Editing a minibinder against a clostridial YlbF family regulator

The target was a YlbF family regulator from Clostridia, possibly a single domain of that protein.

Target sequence: MNQTRIFTERQGNSMDYVEAASALGEAIKESPEFIAWQNAELALLQDEKGQELINDFKDLQRKIVNGSRDNMDKDELEKIRDTLMDKQKELNEYEITKNYFDGKKGFEDMMRTINDIIQHFITGDSGCGGSCATCGGCH

Starting binder sequence: NSFFMDLELIKEIVEDLKEMAENGENKDFRKELIRILLELLDQQPDTPEAQSFKAQLRAIKAQ

Predicted structure:
């Protein structure tokens, strides 16, 4: 409160960017998207099976990276593909891991929307082309 | 980072595939890995990240 009064002198008739950023931050924390993701993350943190499923999936992905460098043969690559598809199905069917990924996607989609709105006012257009990897949370 | 493959791992694979393609190396492996990755990405939500990686993989395949 006192810090806000010290810096309230502004030119123009709009909210200063400190006030706007603070209000946005509060809205994000109160959003159903953030709450759903936070709850799903907490549930996963307490769930040994969900953690194991995710770790198994990451280990399989690392095998593909290593195989890409070692010229893995076609039959071995197909076995890893089949196992990845099975593990992906398990991640989507198990409530704890499904909620984690759904919550993460929902939050990322919200943050992308927020960033697109900000970019619209800065450039007069959505400058990121819609890619989360290029502009959401990244710049 | 929220779908079945880690974004950093996918970037590593795409970079390796680009290098193989530029050097004319490992054509059969490149073709099979690209096919598998495109199939896996098609089974994920159609996010901007997934679309970007599919476009890059198709570009490498066309070389």
């Amino acid at each position: 409160m006192n810090q806000t009064r010290i810096f309230t002198e502004r030119q123009g008739n709009s909210m200063d960017y400190v006030e706007a950023a603070s209000a946005l931050g509060e809205a994000i924390k109160e959003s159903p998207e953030f709450i759903a993701w936070q709850n799903a993350e907490l549930a996963l943190l307490q769930d040994e099976k969900g953690q194991e499923l995710i770790n198994d999936f990451k280990d399989l992905q690392r095998k593909i990276v290593n195989g890409s460098r070692d010229n893995m043969d076609k039959d071995e690559l197909e076995k890893i593909r089949d196992t990845l598809m099975d593990k992906q199905k398990e991640l989507n069917e198990y409530e704890i891991t499904k909620n984690y990924f759904d919550g993460k996607k929902g939050f990322e989609d919200m943050m992308r929307t927020i960033n697109d709105i900000i970019q619209h006012f800065i450039t007069g257009d959505s400058g990121c082309g819609g890619s989360c990897a290029t502009c959401g949370g990244c710049h | 980072n929220s779908f079945f493959m880690d974004l950093e791992l996918i970037k590593e694979i795409v970079e390796d595939l680009k290098e193989m393609a530029e050097n004319g190396e490992n054509k059969d492996f490149r073709k099979e890995l690209i096919r598998i990755l495109l199939e896996l990405l098609d089974q994920q939500p159609d996010t901007p990240e997934a679309q970007s990686f599919k476009a890059q993989l198709r570009a490498i395949k066309a070389q």

The structures and binding effects described here may be plausible, but all were computed and none was measured.

The first design made Leu33Met and Ile36Arg in the starting binder, which served as the template, and predicted binding was sharply reduced. Both original residues, in the binder's second helix, had rested against the target's Leu77, and Ile36 also touched its Arg81. The variant could not be placed reliably. A positive charge in that hydrophobic spot, beside a target arginine, was a plausible cause, though the methionine may have contributed.

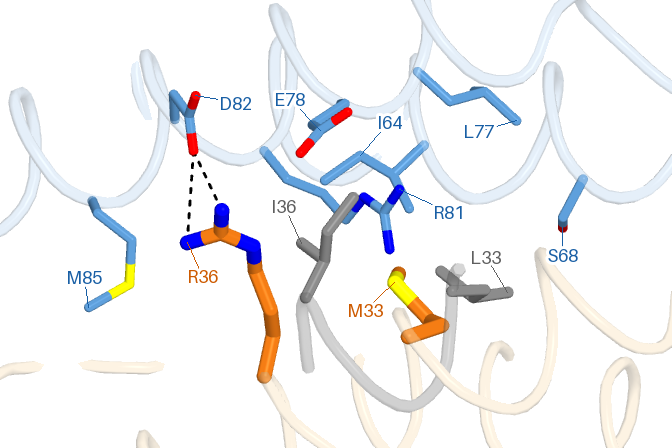
Leu33Met and Ile36Arg near the target's Leu77 and Arg81, with old side chains in gray, new ones in orange and target residues in blue. Here and below, any dashes link polar atoms that lie close in one sampled model; a bond that most other predictions lack is treated as absent in the text.

For Met20Lys with Glu32Asn, the computation gave tighter binding. Met20, in the first helix, had lain against the target's Ser68, whereas Lys20 only grazed that region. In the second helix, Glu32 had sat close to the target's like-charged Glu78. Neutral Asn32 kept contact with the target's Lys74 and probably relieved that repulsion. This design became the template.

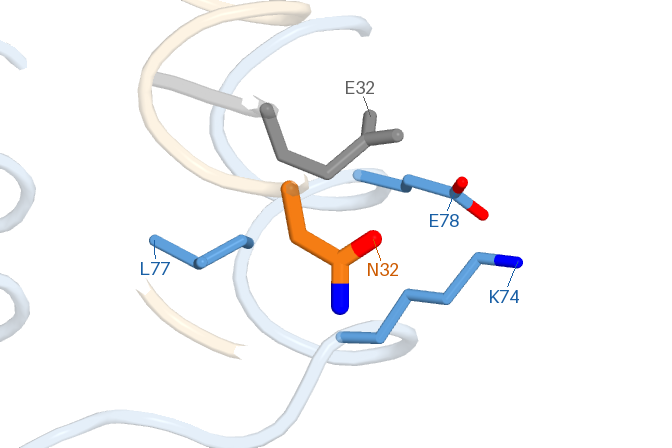
Glu32Asn beside the target's Lys74, Leu77 and Glu78.

Leu9Phe with Leu33Lys seemed to diminish affinity greatly in the prediction. The binder's Leu9, in the first helix, had touched the target's Gln61 and Val65, and Leu33 its Ser68. No dependable arrangement of the complex emerged. The ring may have been too bulky, or the lysine's charge costly to bury, and the template was kept.

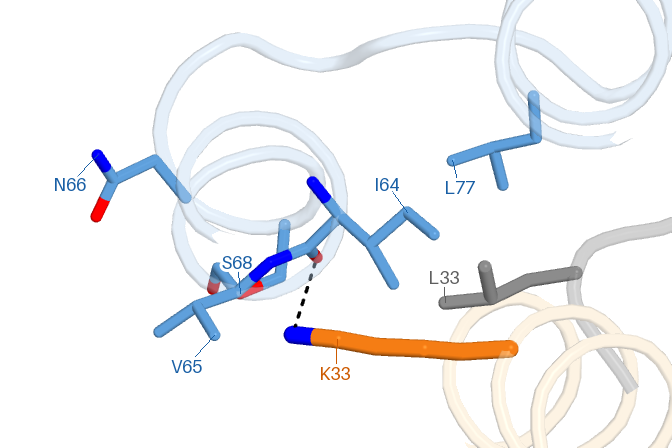
Leu33Lys among the target's Ile64, Ser68 and Leu77.

Phe3Val and Asp16Asn in the binder were expected to raise affinity substantially. In the N-terminal loop, Phe3 had contacted the target's Leu91, Thr97 and Phe101. The smaller Val3 gave up Thr97 but added Phe57, Gln88 and Asn92, with a backbone hydrogen bond to Gln88. The neighboring Ser2 and Phe4 also gained contacts, suggesting that the whole loop had settled better. In the first helix, Asn16 hydrogen-bonded to the target's Ser68, which Asp16 had only skimmed in the template. Both edits were carried forward.

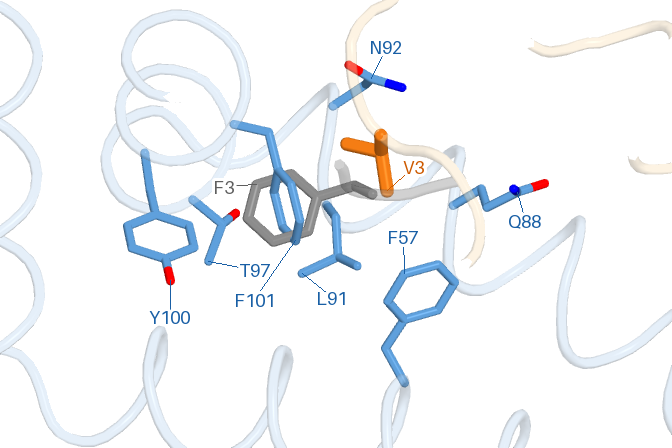
Phe3Val among the target's Phe57, Gln88, Leu91, Asn92 and Phe101.

Following Val3Phe and Asn32Phe, the modelled complex was much less stable. Phe3 kept a backbone bond to the target's Gln88 and added one to Asn92, but the binder's Ser2 lost its hold on the target's Asp102 and Lys105, and Phe4 also left Lys105. Phe32 spread from the target's Lys74 onto Leu77 and Glu78. That extra coverage may have been outweighed by displacement of the loop.

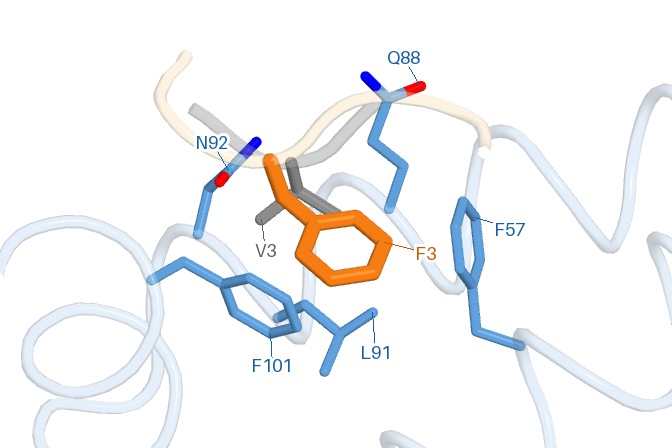
Val3Phe beside the target's Phe57, Gln88, Leu91, Asn92 and Phe101.

After Leu9Lys and Glu39Ala, predicted binding fell steeply. The edits put a charge where leucine had met the target's Gln61 and Val65, and removed the second helix's salt bridge to the target's Arg81. Either could have been damaging, but the variant's position was too uncertain to show its contacts.

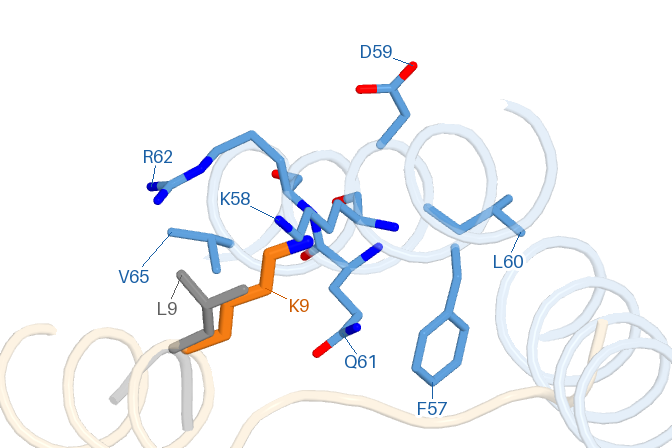
Leu9Lys, laid onto the template's pose, near the target's Gln61, Arg62 and Val65.

The calculation for Asn32Ile with Glu39Ser indicated weaker binding. Ile32 touched the target's Lys74 just as asparagine had. Ser39, short and uncharged, lost the salt bridge to the target's Arg81 and found no lasting replacement. That loss was the likelier explanation, although the binder's Phe4 also slipped away from the target's Lys105.

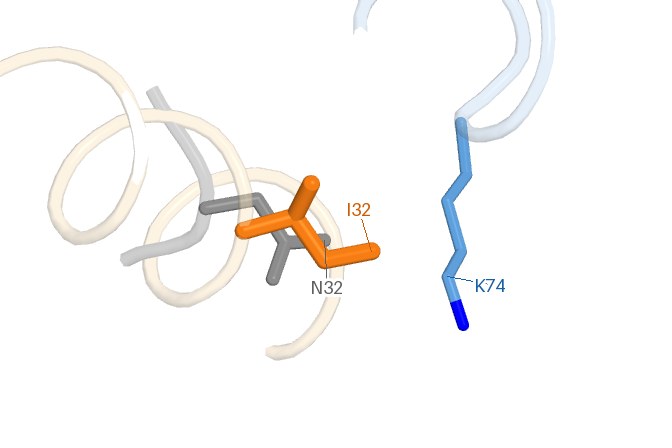
Asn32Ile next to the target's Lys74.

Asn16Asp with Lys20Met, restoring two starting residues, appeared to lower the computed affinity considerably. Asp16 traded a hydrogen bond with the target's Ser68 for a salt bridge with Arg69. Lys20, which in this template hydrogen-bonded to the target's Asn71 and the backbone of Arg69, gave way to a methionine that simply leaned on Ser68. The hydrogen bonds were apparently worth more than the charge pair, and the template stood.

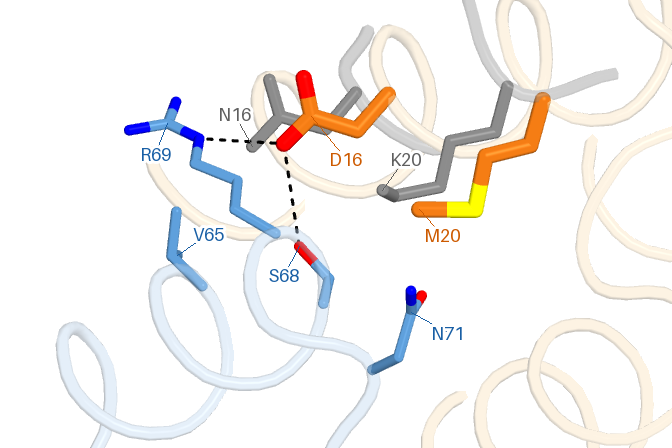
Asn16Asp and Lys20Met near the target's Ser68, Arg69 and Asn71.

Val3Phe and Ile13Lys in the binder were expected to lower affinity by a wide margin. Ile13, in the first helix, had nestled against the target's Ile64, Val65 and Ser68, a largely hydrophobic patch poorly suited to a charge. Phe3 again replaced the well-seated valine. No trustworthy binding geometry was found, so the two effects could not be separated.

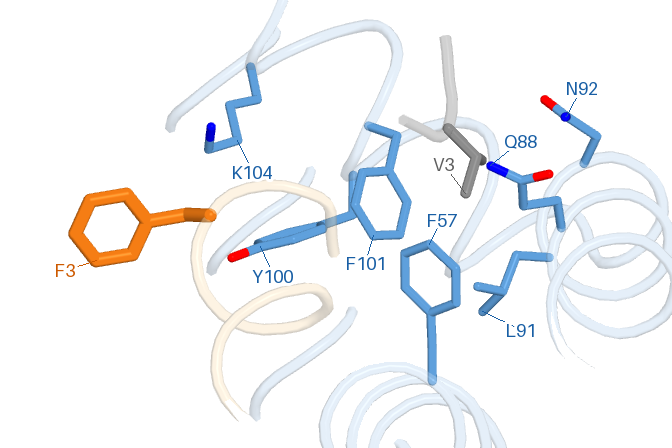
Val3Phe, overlaid on the template's pose, near the target's Phe57, Leu91 and Phe101.

With Asn16Asp and Arg35Tyr, the complex was predicted to be less stable. Asp16 again paired with the target's Arg69 instead of bonding to Ser68, and this time the binder's Lys20 lost its hydrogen bonds despite being unedited. In the second helix, Tyr35 escaped the arginine's closeness to the target's positive Lys74 and Arg81, but forfeited a salt bridge to Glu78 and hardly reached the surface. Both losses could have mattered.

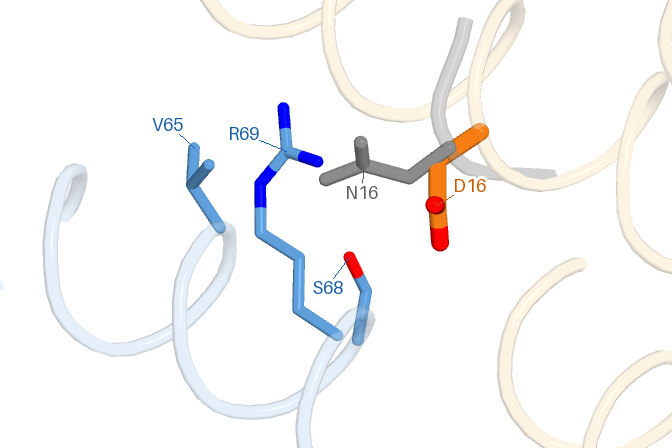
Asn16Asp beside the target's Val65, Ser68 and Arg69.

Modelled binding after Phe4Tyr and Lys20Tyr was reduced. Tyr4 exchanged contact with the target's Lys105 for a hydrogen bond to its Glu108. Tyr20 bonded to the target backbone at Ser68 and Arg69, but lacked the lysine's link to Asn71. Since both tyrosines found partners, the contacts did not clearly explain the decline.

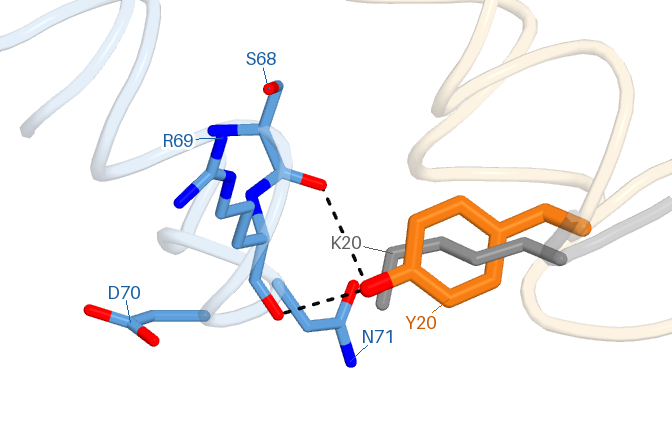
Lys20Tyr near the target's Ser68, Arg69, Asp70 and Asn71.

Computed for Leu9Val with Leu40Phe was tighter binding. Val9 kept the target's Gln61 but no longer reached Val65. In the second helix, Leu40 had touched only the target's Leu84, whereas Phe40 extended across Arg81, Leu84, Met85 and Gln88. The binder's Gln43 also gained a hydrogen bond to Gln88. Fuller coverage of this surface by the ring was a reasonable explanation, though the valine's share was unknown. This design became the template.

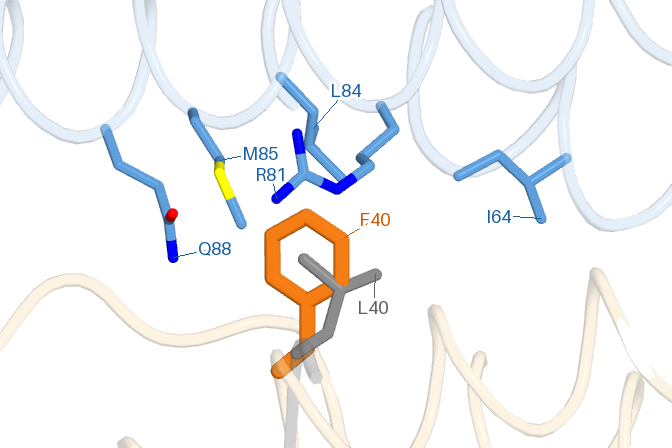
Leu40Phe against the target's Arg81, Leu84, Met85 and Gln88.

Val3Phe with Asn32Phe, applied to the new template, seemed to diminish the predicted affinity. Phe32 again covered the target's Lys74, Leu77 and Glu78. Phe3 shifted from the target's Phe57 toward Thr97, while the binder's Asn1 left the target's Asn92 and Ser2 left Asp102 and Lys105. As before, a larger residue at position 3 may have unseated its neighbors.

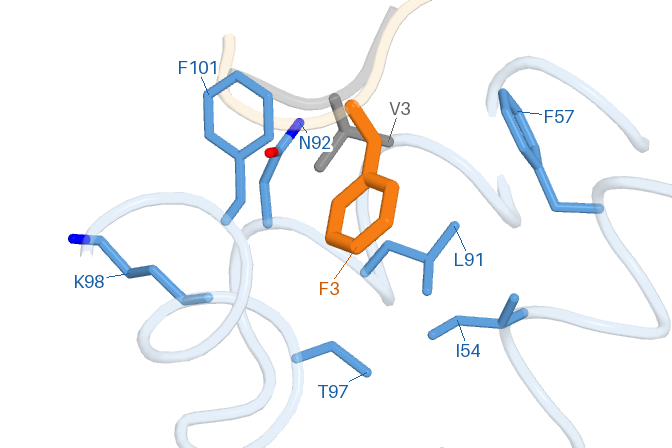
Val3Phe among the target's Phe57, Leu91, Thr97 and Phe101.

Ser2Leu and Asp6Glu, both in the binder's N-terminal loop, were expected to lower affinity. Leu2 stayed against the target's Asp102 and Lys105, but lost the serine's hydrogen bond to Asp102 and its contact with Phe101. The binder's Phe4 also left Lys105. Glu6 preserved the backbone bond to the target's Gln61, so crowding by the leucine was the more evident suspect.

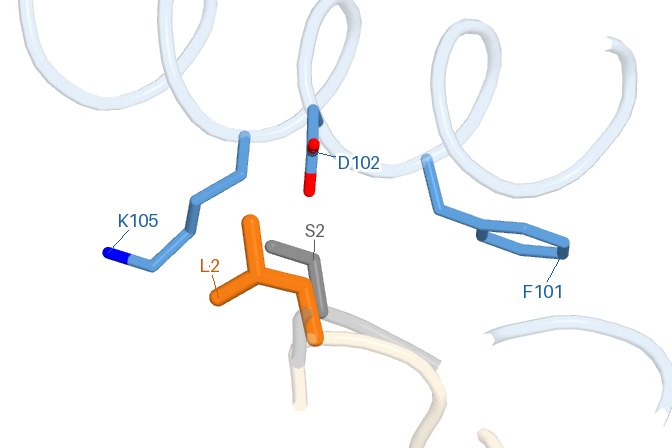
Ser2Leu beside the target's Phe101, Asp102 and Lys105.

Following Ser2Gly and Phe4Tyr, the computed complex was less stable. Gly2 only brushed the target's Phe101 and Asp102, which serine had engaged, and Tyr4 kept just a faint contact with its Lys105. Glycine offers no side chain and adds flexibility, so the loop may have loosened, although the tyrosine could also have been responsible.

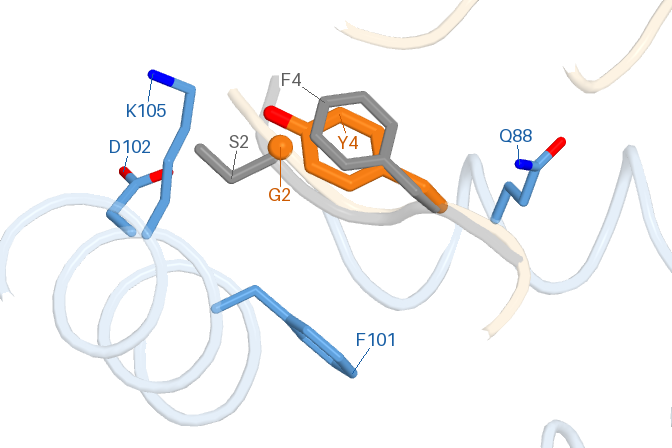
Ser2Gly and Phe4Tyr near the target's Gln88, Phe101, Asp102 and Lys105.

After Val3Phe and Phe40Leu, predicted binding was reduced. Leu40 retained the target's Arg81, Leu84 and Met85 but fell short of Gln88. With Phe3, the binder's Asn1 and Ser2 once more lost contacts. Gains elsewhere, including a salt bridge from the binder's Glu12 to the target's Arg69, apparently did not compensate.

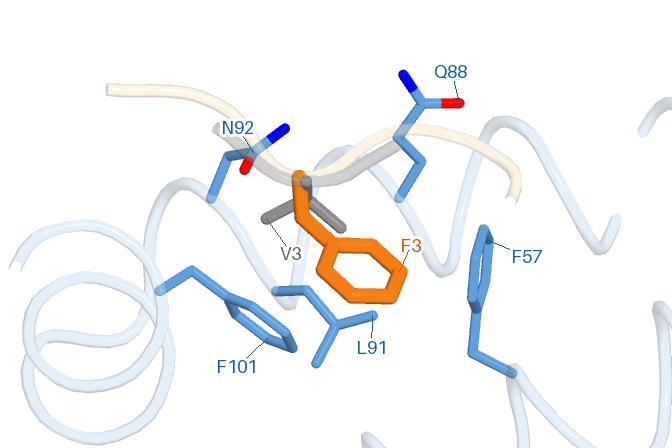
Val3Phe near the target's Phe57, Gln88, Leu91 and Phe101.

For Ser2Ala with Glu19Leu, the computed binding was essentially unaltered. Ala2 still touched the target's Phe101 and Lys105 without bonding to Asp102, which suggested that small size mattered more here than the hydrogen bond. In the first helix, Glu19 had scarcely reached the target's Arg69, and Leu19 made no persistent contact. The template was retained.

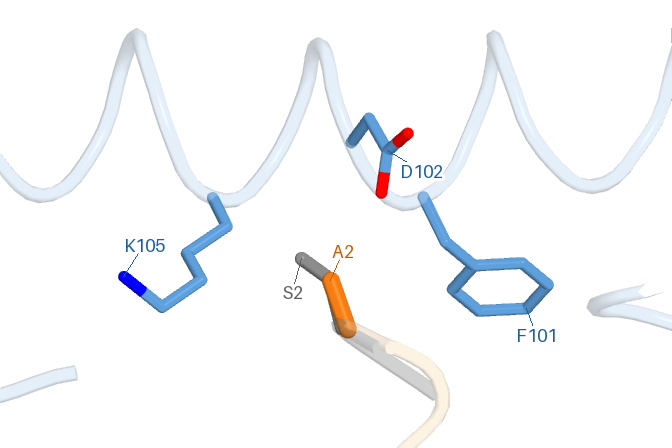
Ser2Ala beside the target's Phe101, Asp102 and Lys105.

The best design overall was therefore the twelfth, carrying Phe3Val, Leu9Val, Asp16Asn, Met20Lys, Glu32Asn and Leu40Phe. It was predicted to bind far better than the starting binder, with a confidently modelled interface.

Final binder sequence: NSVFMDLEVIKEIVENLKEKAENGENKDFRKNLIRILLEFLDQQPDTPEAQSFKAQLRAIKAQ

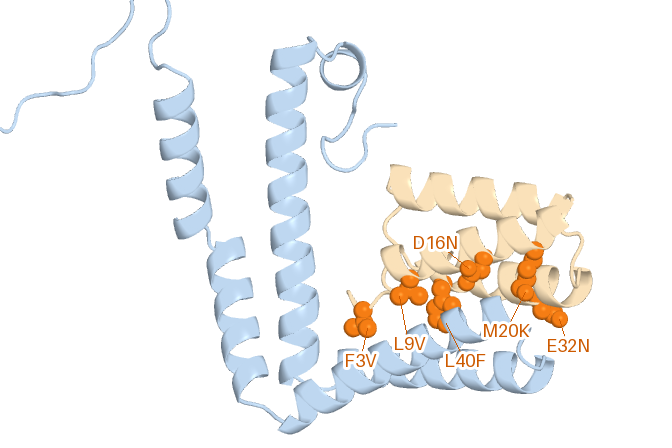
The whole final complex, with the target in pale blue, the binder in pale orange and side chains that differ from the start as orange spheres.

Because edits always came in pairs, the preferences at individual positions remained inferences. In the binder's N-terminal loop, the predictions favored valine at position 3, set among the target's Phe57, Gln88, Leu91, Asn92 and Phe101. It was flanked by serine or alanine at position 2 and by Phe4, near the target's Lys105. Along the first helix, they favored compact hydrophobic residues at 9 and 13, facing the target's Gln61, Ile64 and Val65, then Asn16 and Lys20 to hydrogen-bond with its Ser68, Arg69 and Asn71.

In the second helix, the favored designs kept hydrophobic Phe29, Leu33 and Ile36 over the target's surface from Ser68 to Arg81, with neutral asparagine at 32 near its Glu78. Arg35 paired with the target's Glu78, Glu39 paired with its Arg81, and an aromatic ring at 40 covered its Leu84, Met85 and Gln88.

The predictions weighed against positive charges at binder positions 9, 13, 33 and 36, bulky residues at 2 and 3, aspartate at 16 and removal of the acid at 39. An added salt bridge or a larger side chain did not ensure better predicted binding, particularly when neighboring residues lost their contacts.